The surface this binder covers spans several short helices, a pair of strands and their connecting loops, and it mixes hydrophobic, polar and charged side chains. It belongs to a winged helix-turn-helix transcriptional regulator from a Chloroflexota bacterium.

Target sequence: MQRLHRRRNANVLTDAQVLVASGTFQVLSDPTRLRIIHELLSGPKSVGALAIACDVSASAVSHQLQRLRDLRLVSFTRKGNTLLYELTDDHVGSFCREALYHADHVVTGKGHR

The starting design is an 83-residue minibinder: SRRARQAILFDKLRQVIFEYLSEKAPELSDAEILDVIAEILPEIQQKLEEQPGATAEELFEQLKPEIDAGLERVKRRKAAAAQ

Predicted starting complex, target first:
């Protein structure tokens, strides 16, 4: 009976985990995508509402939302005839919220609450 | 402002297209209908830029051939994936 203790370390970061985490940070590094995600933290929004809030074209927002949907970071819901987008994962929202709190600290010199 | 009016018109046009596709192709999921709209996004943007004063219904009628062509492409991909 052989022990596999070197291969089974629960604290070891797998290659698959590195690729997913790295890809997530890469997606979130875009300023326009970050603004879109920030707007979605307050609830579901239409493409037009995001375009107005982020001050970019509706076409640009639609492209960014498609990429975010393909990466499973946003989903959409239908309320009557209105097409709304929202974050699919509370962890993505938490990442962005903490990054924005840190950014606020850097800009203002104040810590988190 | 001009950007806000275009954003509102964009939302209305997407809603009209979505409603049309839901009725014409009830076998497609909402996600598949959004794929059709995504494929024709360049044509939608071109119409918005060319006709900033048009209604969503007017733009829909002009885009109907592109919408129908996009629908057929999505249907073919769905059928191929099921095999």
């Amino acid at each position: 009976m052989q022990r596999l203790h070197r291969r089974r370390n629960a604290n070891v970061l797998t290659d698959a985990q590195v690729l997913v985490a790295s890809g997530t940070f890469q997606v979130l590094s875009d300023p326009t995508r970050l603004r879109i995600i920030h707007e979605l933290l307050s609830g579901p929004k239409s493409v037009g509402a995001l375009a107005i809030a982020c001050d970019v074209s509706a076409s640009a927002v639609s492209h960014q939302l498609q990429r975010l949907r393909d990466l499973r970071l946003v989903s959409f819901t239908r309320k009557g005839n209105t097409l709304l987008y929202e974050l699919t994962d509370d962890h993505v929202g938490s990442f962005c919220r903490e990054a924005l709190y840190h950014a606020d600290h850097v800009v203002t010199g104040k810590g988190h609450r | 402002s001009r950007r806000a009016r275009q954003a509102i018109l964009f939302d209305k046009l997407r809603q009209v297209i979505f409603e049309y596709l839901s009725e014409k192709a009830p076998e497609l999921s909402d996600a598949e209908i959004l794929d059709v709209i995504a494929e024709i996004l360049p044509e939608i943007q071109q119409k918005l830029e060319e006709q900033p004063g048009a209604t969503a219904e007017e733009l829909f009628e002009q885009l109907k051939p592109e919408i129908d062509a996009g629908l057929e492409r999505v249907k073919r991909r769905k059928a191929a994936a099921a095999q």

Nothing here is measured: every structure is computed, and every binding outcome is inferred from those structures. Edits always refer to the binder, and each variant is made from, and compared with, the best design so far. At first that is the starting design, which has no reliable modelled position on the target.

D30Y and D35T replace two aspartates in the binder's second helix, neither with an established contact. Is this variant a predicted improvement over the starting design?

Prediction: No, it's a step backward. Trading these negative charges for tyrosine and threonine leaves the binder without a credible placement, so contacts cannot explain the decline. Both edits are dropped.

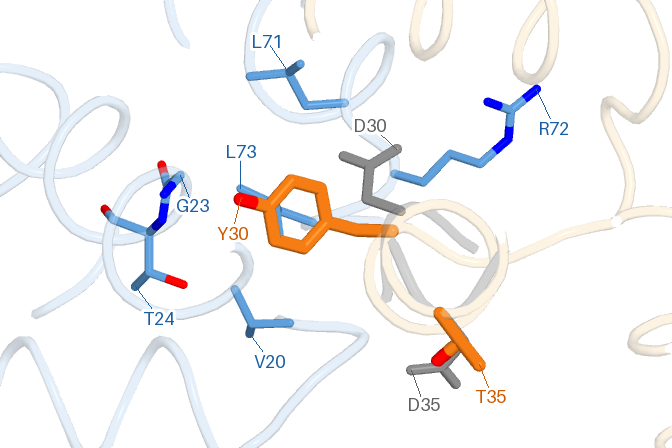
D30Y and D35T near target Val20, Thr24 and Arg72, with the old binder laid onto the new pose; old side chains are gray, new ones orange and target residues blue. Dashes in these pictures mark polar contacts in a single prediction; a bond that most other predictions lack is treated as absent in the text.

F10H puts a more polar ring in the binder's first helix, while D35Y puts an aromatic ring in the second. Neither Phe10 nor Asp35 has a known partner. Would you expect the pair to help the binder engage the target?

Prediction: No, it should hinder engagement. The placement remains uncertain, and neither edit can be singled out. The starting design stays.

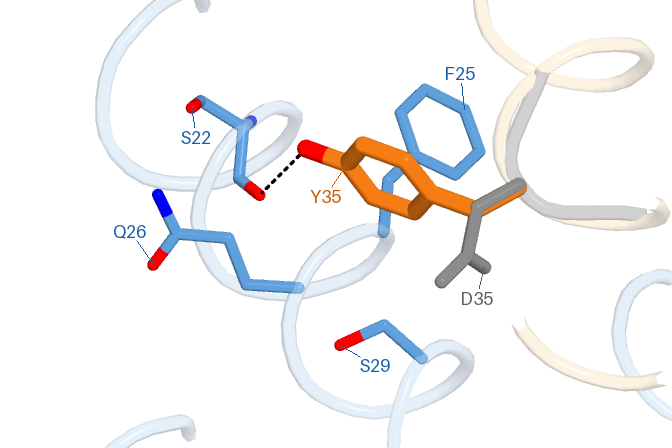
D35Y near target Ser22, Phe25, Gln26 and Ser29, with the old binder laid onto the new pose.

Q15M swaps a first-helix glutamine, also without established contacts, for flexible, hydrophobic methionine. Determine whether predicted binding rises.

Prediction: No, it falls. There is still no dependable interface from which to read a reason, and the variant is set aside.

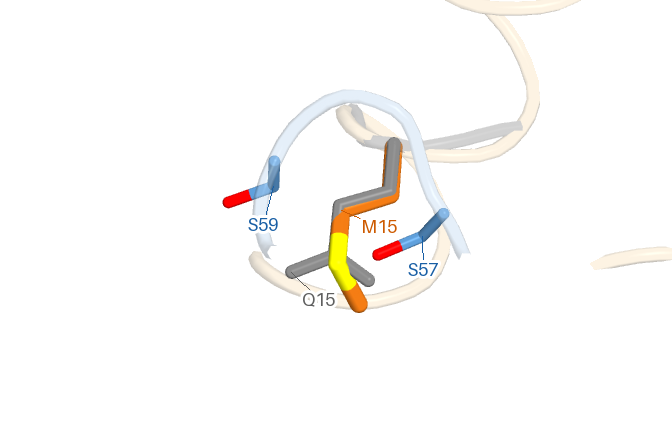
Q15M near target Ser57 and Ser59, with the old binder laid onto the new pose.

Q15M now comes with A31G, which removes a methyl group from the second helix. Neither original residue has a defined contact. How does the modelled hold on the target compare with before?

Prediction: It holds better, and a credible interface appears. Met15 rests against target Arg78, Asn81 and Leu83, while the backbone of Gly31 hydrogen-bonds to target Arg69. Since Q15M alone does not help, A31G makes the difference here, perhaps by letting the helix approach more closely. Whether it needs Met15 is untested. Both edits carry forward.

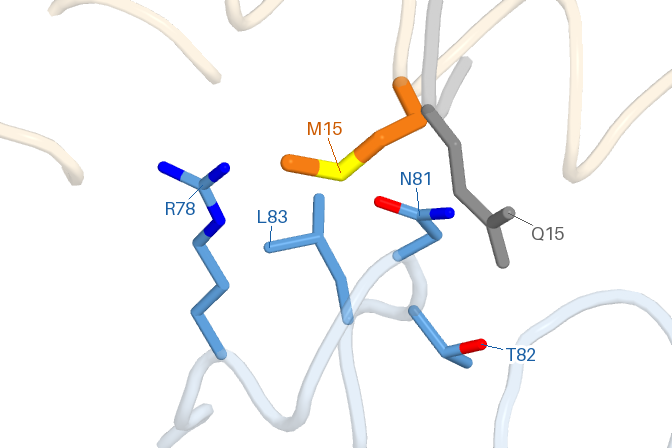
Q15M beside target Arg78, Asn81, Thr82 and Leu83.

F10L replaces the first-helix ring that, in this new interface, lies against target Val47, Ala58, Ser59 and Ser62. Would it tighten or loosen the predicted grip?

Prediction: Loosen it, by a lot, and the binder loses its reliable placement. Leucine is hydrophobic too, but its smaller, branched shape probably cannot cover this patch as a broad, flat ring does. Phe10 stays.

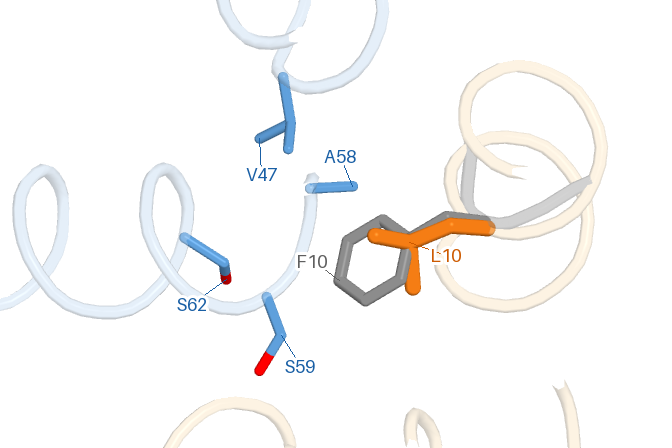
F10L beside target Val47, Ala58, Ser59 and Ser62, with the variant laid onto the earlier pose.

D11A and L41N alter both helices. Binder Asp11 hydrogen-bonds to target Ser46 and the backbone of Gly48, while binder Leu41 leans on target Ser62 and His63. Is this variant a predicted improvement over the best design so far?

Prediction: No, it's a large step backward, with no trustworthy pose. Alanine cannot make the aspartate's hydrogen bonds, and asparagine offers less nonpolar surface than leucine. Either loss could be responsible, and neither edit is kept.

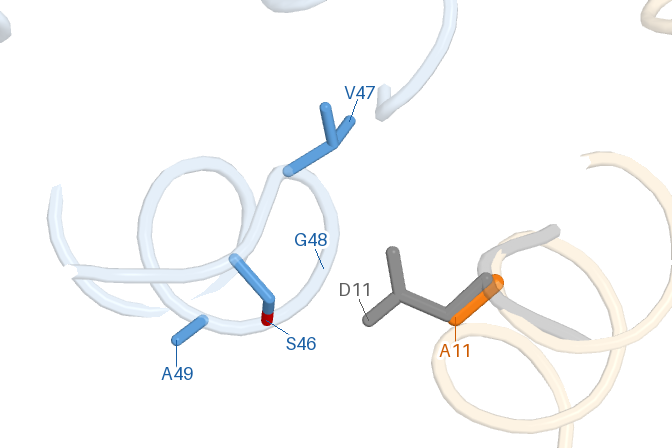
D11A beside target Ser46, Val47, Gly48 and Ala49, with the variant laid onto the earlier pose.

M15E and E19A move a negative charge along the first helix. Met15 touches target Arg78, Asn81 and Leu83, and Glu19 forms a salt bridge with that same arginine. Would you expect these edits to help engagement?

Prediction: No, engagement seems about the same. Glu15 sits against target Asn81 and Thr82, hydrogen-bonding to the threonine, while Ala19 only grazes Asn81. Target Arg78 gains a salt bridge with binder Asp30 and packing from binder Phe18, though binder Arg14 stops packing against target Tyr85. The new contacts plausibly offset the lost ones. The best design so far is unchanged.

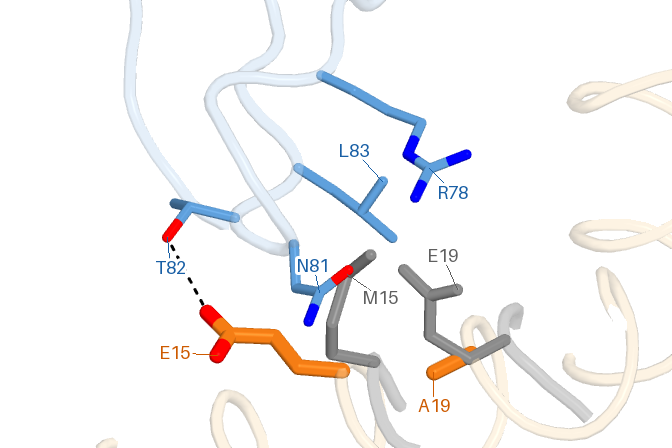
M15E and E19A beside target Arg78, Asn81, Thr82 and Leu83.

F18M and E19Y change neighbors in the first helix. Phe18 nestles against Phe76 and Leu83 on the target's strands, and Glu19 pairs with target Arg78. Determine whether predicted binding rises.

Prediction: No, it falls sharply, and no convincing pose remains. The previous variant manages without Glu19, which casts suspicion on the loss of the Phe18 ring, but a bulky Tyr19 could also be the problem. Both edits are discarded.

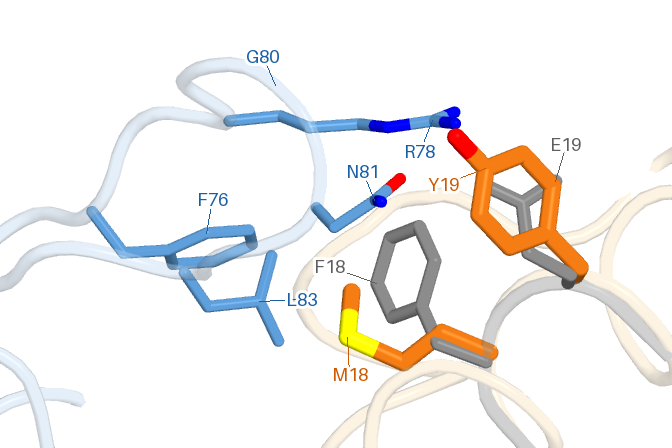
F18M and E19Y near target Phe76, Arg78, Asn81 and Leu83, with the variant laid onto the earlier pose.

A7D adds a charge where first-helix Ala7 fits against target Gly48 and Ile52. D35E lengthens Asp35, which hydrogen-bonds to target Gln66 and forms a salt bridge with Arg69, close to the like-charged Asp70. Does the modelled binder hold on as well as before?

Prediction: No, it holds on far less well, and its placement becomes uncertain. Aspartate may be too large and polar for the alanine's spot, or the longer Glu35 may sit poorly between the target's charges. Neither edit stays.

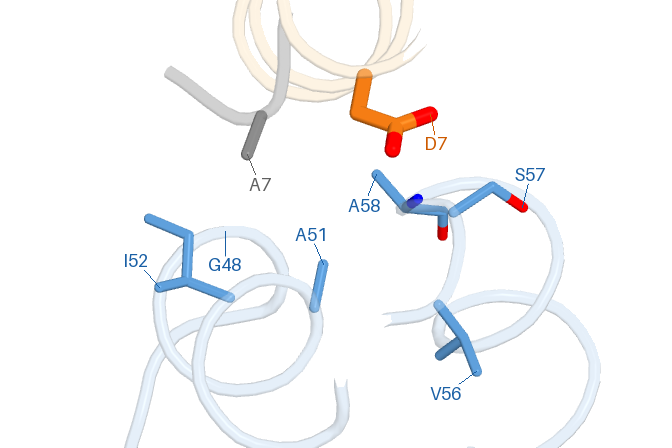
A7D near target Gly48, Ala51, Ile52 and Ala58.

D11W and M15T both lie in the first helix. Asp11 hydrogen-bonds to target Ser46 and Gly48, and Met15 reaches target Arg78, Asn81 and Leu83. Would they tighten or loosen the predicted grip?

Prediction: Loosen it greatly, leaving no reliable pose. Tryptophan cannot accept hydrogen bonds as aspartate does, and threonine is shorter than methionine and less suited to a helix. Both variants lacking Asp11 fare badly, which suggests it matters, although each has a second edit. This pair is dropped.

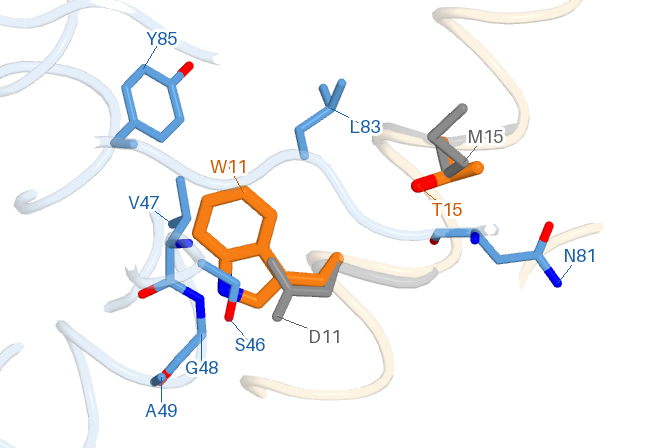
D11W and M15T near target Ser46, Gly48, Asn81 and Leu83, with the variant laid onto the earlier pose.

Q6E adds a negative charge early in the first helix, where Gln6 has no lasting contact with the target. Is it a predicted improvement over the best design so far?

Prediction: No, it's on par. Glu6 finds no consistent partner either, which probably explains why the charge matters so little. The edit is not adopted.

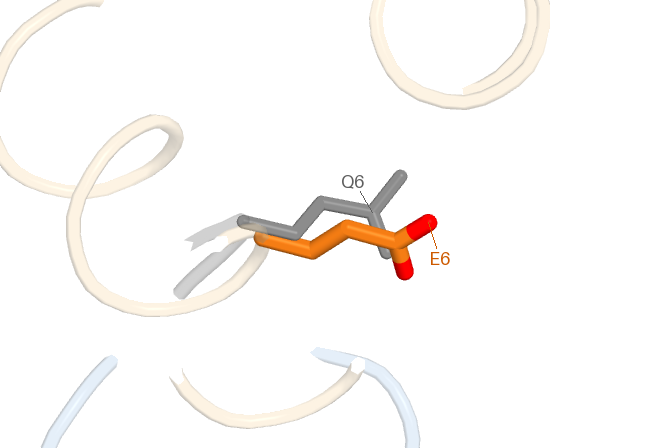
Q6E, with no target residue close enough to be drawn.

R3Y and E27D both fall in binder loops. Arg3 makes a salt bridge with target Asp55, while Glu27 makes no persistent contact. Would you expect the pair to help engagement?

Prediction: Yes, it should help. Tyr3 lies along the target loop of Asp55, Val56 and Ser57, while Asp27 remains out of steady contact. The ring's broader packing may outweigh an exposed salt bridge, though an indirect effect of E27D cannot be excluded. Both edits join the best design so far.

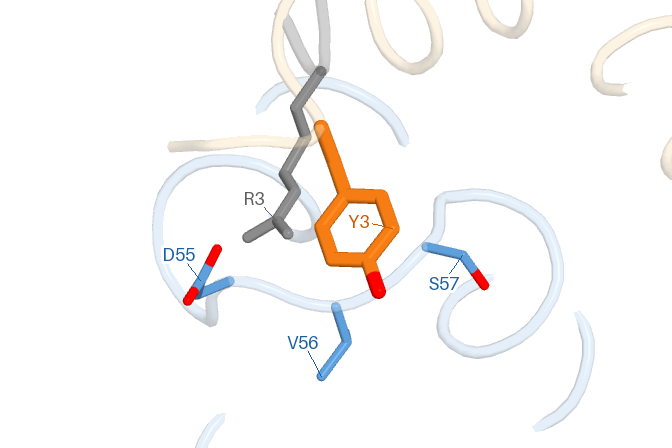
R3Y beside target Asp55, Val56 and Ser57.

A7V enlarges the binder alanine that meets target Gly48 and Ile52, and E19Q neutralizes the glutamate paired with target Arg78. Determine whether predicted binding rises.

Prediction: No, it falls steeply, and the pose is no longer dependable. Branched valine may crowd a spot sized for a methyl group. The lost salt bridge could contribute too, since the earlier variant that tolerates its loss has compensating contacts. Neither edit is retained.

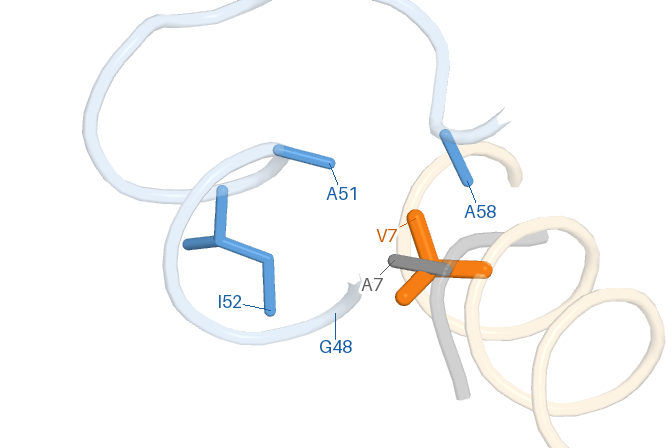
A7V near target Gly48, Ala51, Ile52 and Ala58.

R14E reverses a charge in the first helix, where Arg14 both packs against and hydrogen-bonds to target Tyr85. Does the modelled binder hold on as well as before?

Prediction: Yes, and far better. Glu14 keeps a hydrogen bond to Tyr85 and settles against target Leu83. Binder Leu34 now packs against Tyr85 and binder Leu41 against target His63, although Asp35 gives up its hydrogen bond to target Gln66. The shorter side chain may let the second helix seat more closely, and its charge may suit a face bearing Arg69 and Arg78. R14E carries forward.

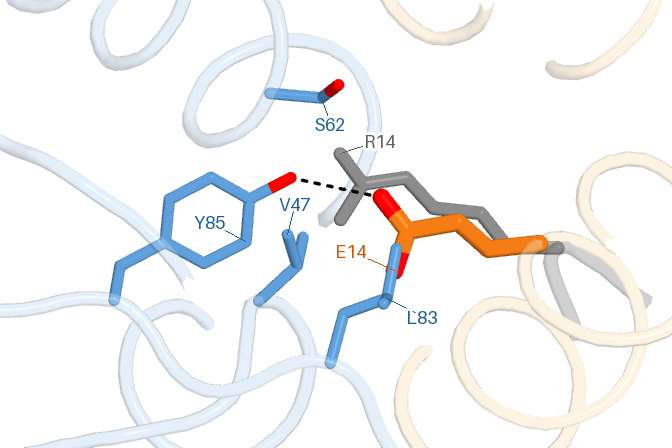
R14E near target Val47, Ser62, Leu83 and Tyr85.

F10S puts a small, polar residue in place of the binder ring that covers target Val47, Ala58 and Ser62. Would it tighten or loosen the predicted grip?

Prediction: Loosen it considerably. Ser10 only brushes Val47 and Ala58. Together with the leucine result, this suggests that the patch needs a side chain with phenylalanine's size and shape. Phe10 is kept.

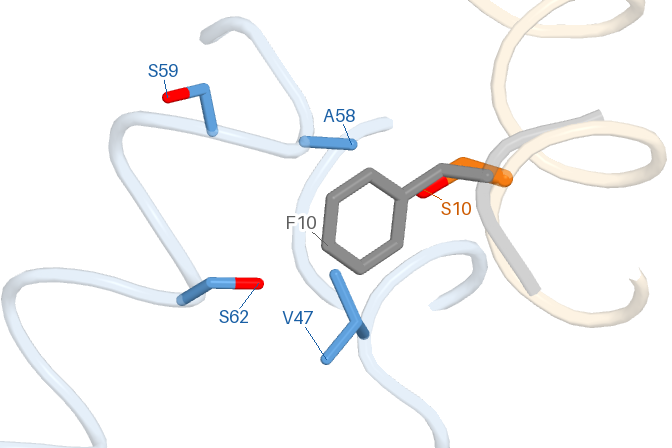
F10S beside target Val47, Ala58, Ser59 and Ser62.

R2K exchanges one positive residue for another in the binder's opening loop, where Arg2 just skims target Asp55. Is it a predicted improvement over the best design so far?

Prediction: No, it's on par. Lys2 has no stable contact, but the arginine apparently contributes little to begin with. Arg2 remains.

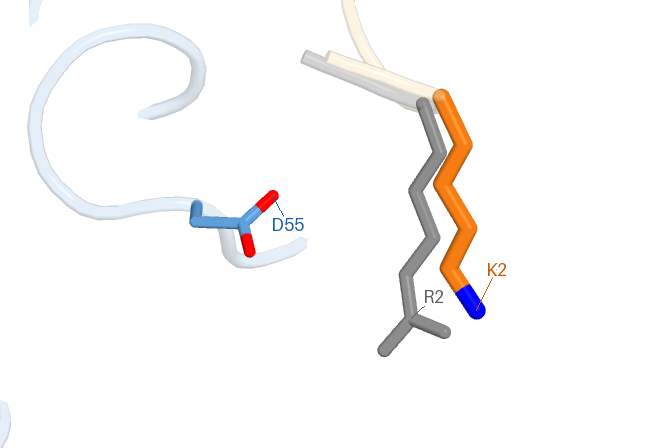
R2K near target Asp55.

A7R and L41K put a long, positive side chain in each helix. Ala7 abuts target Gly48 and Ile52, and Leu41 rests on target Ser62 and His63. Would you expect these edits to help engagement?

Prediction: No, they should hinder it badly, and no credible pose survives. Arginine probably overfills the alanine's space, while lysine brings charge to a packing contact. Every variant that enlarges Ala7 or makes Leu41 polar does much worse, but always with another edit present. Both edits are dropped.

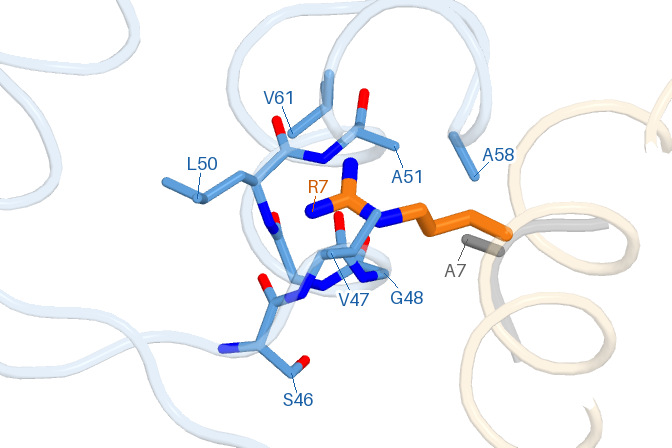
A7R near target Ser46, Gly48, Ala51 and Ala58, with the variant laid onto the earlier pose.

The best design overall carries R3Y, R14E, Q15M, E27D and A31G. It has a confidently modelled interface and is predicted to bind far better than the starting design.

Final sequence: SRYARQAILFDKLEMVIFEYLSEKAPDLSDGEILDVIAEILPEIQQKLEEQPGATAEELFEQLKPEIDAGLERVKRRKAAAAQ

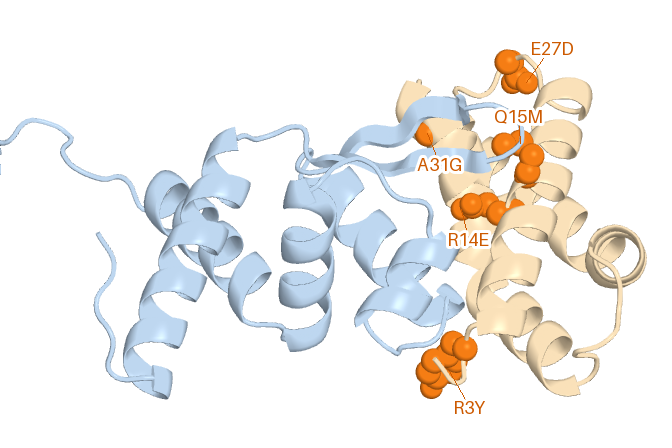
The whole final complex, with the target pale blue, the binder pale orange and side chains that differ from the start as orange spheres.

For this target, the predictions favor a binder whose first helix supplies much of the interface. Single edits give the clearest evidence: phenylalanine at binder position 10 over target Val47, Ala58 and Ser62, and glutamate rather than arginine at 14, beside target Leu83 and Tyr85. Glycine at 31 is favored over alanine, at least alongside Met15.

Paired edits suggest, less firmly, a small alanine at binder position 7 against target Gly48 and Ile52, aspartate at 11 for target Ser46 and the Gly48 backbone, and aromatic rings at 3 and 18 for the target's Asp55 loop and Phe76, respectively. On the second helix, the model has leucines at 34 and 41 packing against target Tyr85 and His63, respectively, and Asp35 pairing with target Arg69.

The predictions also favor an acidic partner for target Arg78, though binder positions 15 and 19 allow some rearrangement, and positions 2 and 6 tolerate conservative swaps. They argue against shrinking Phe10 and, more tentatively, against enlarging Ala7, removing the hydrogen bonds of Asp11, giving up the Phe18 ring or making Leu41 polar.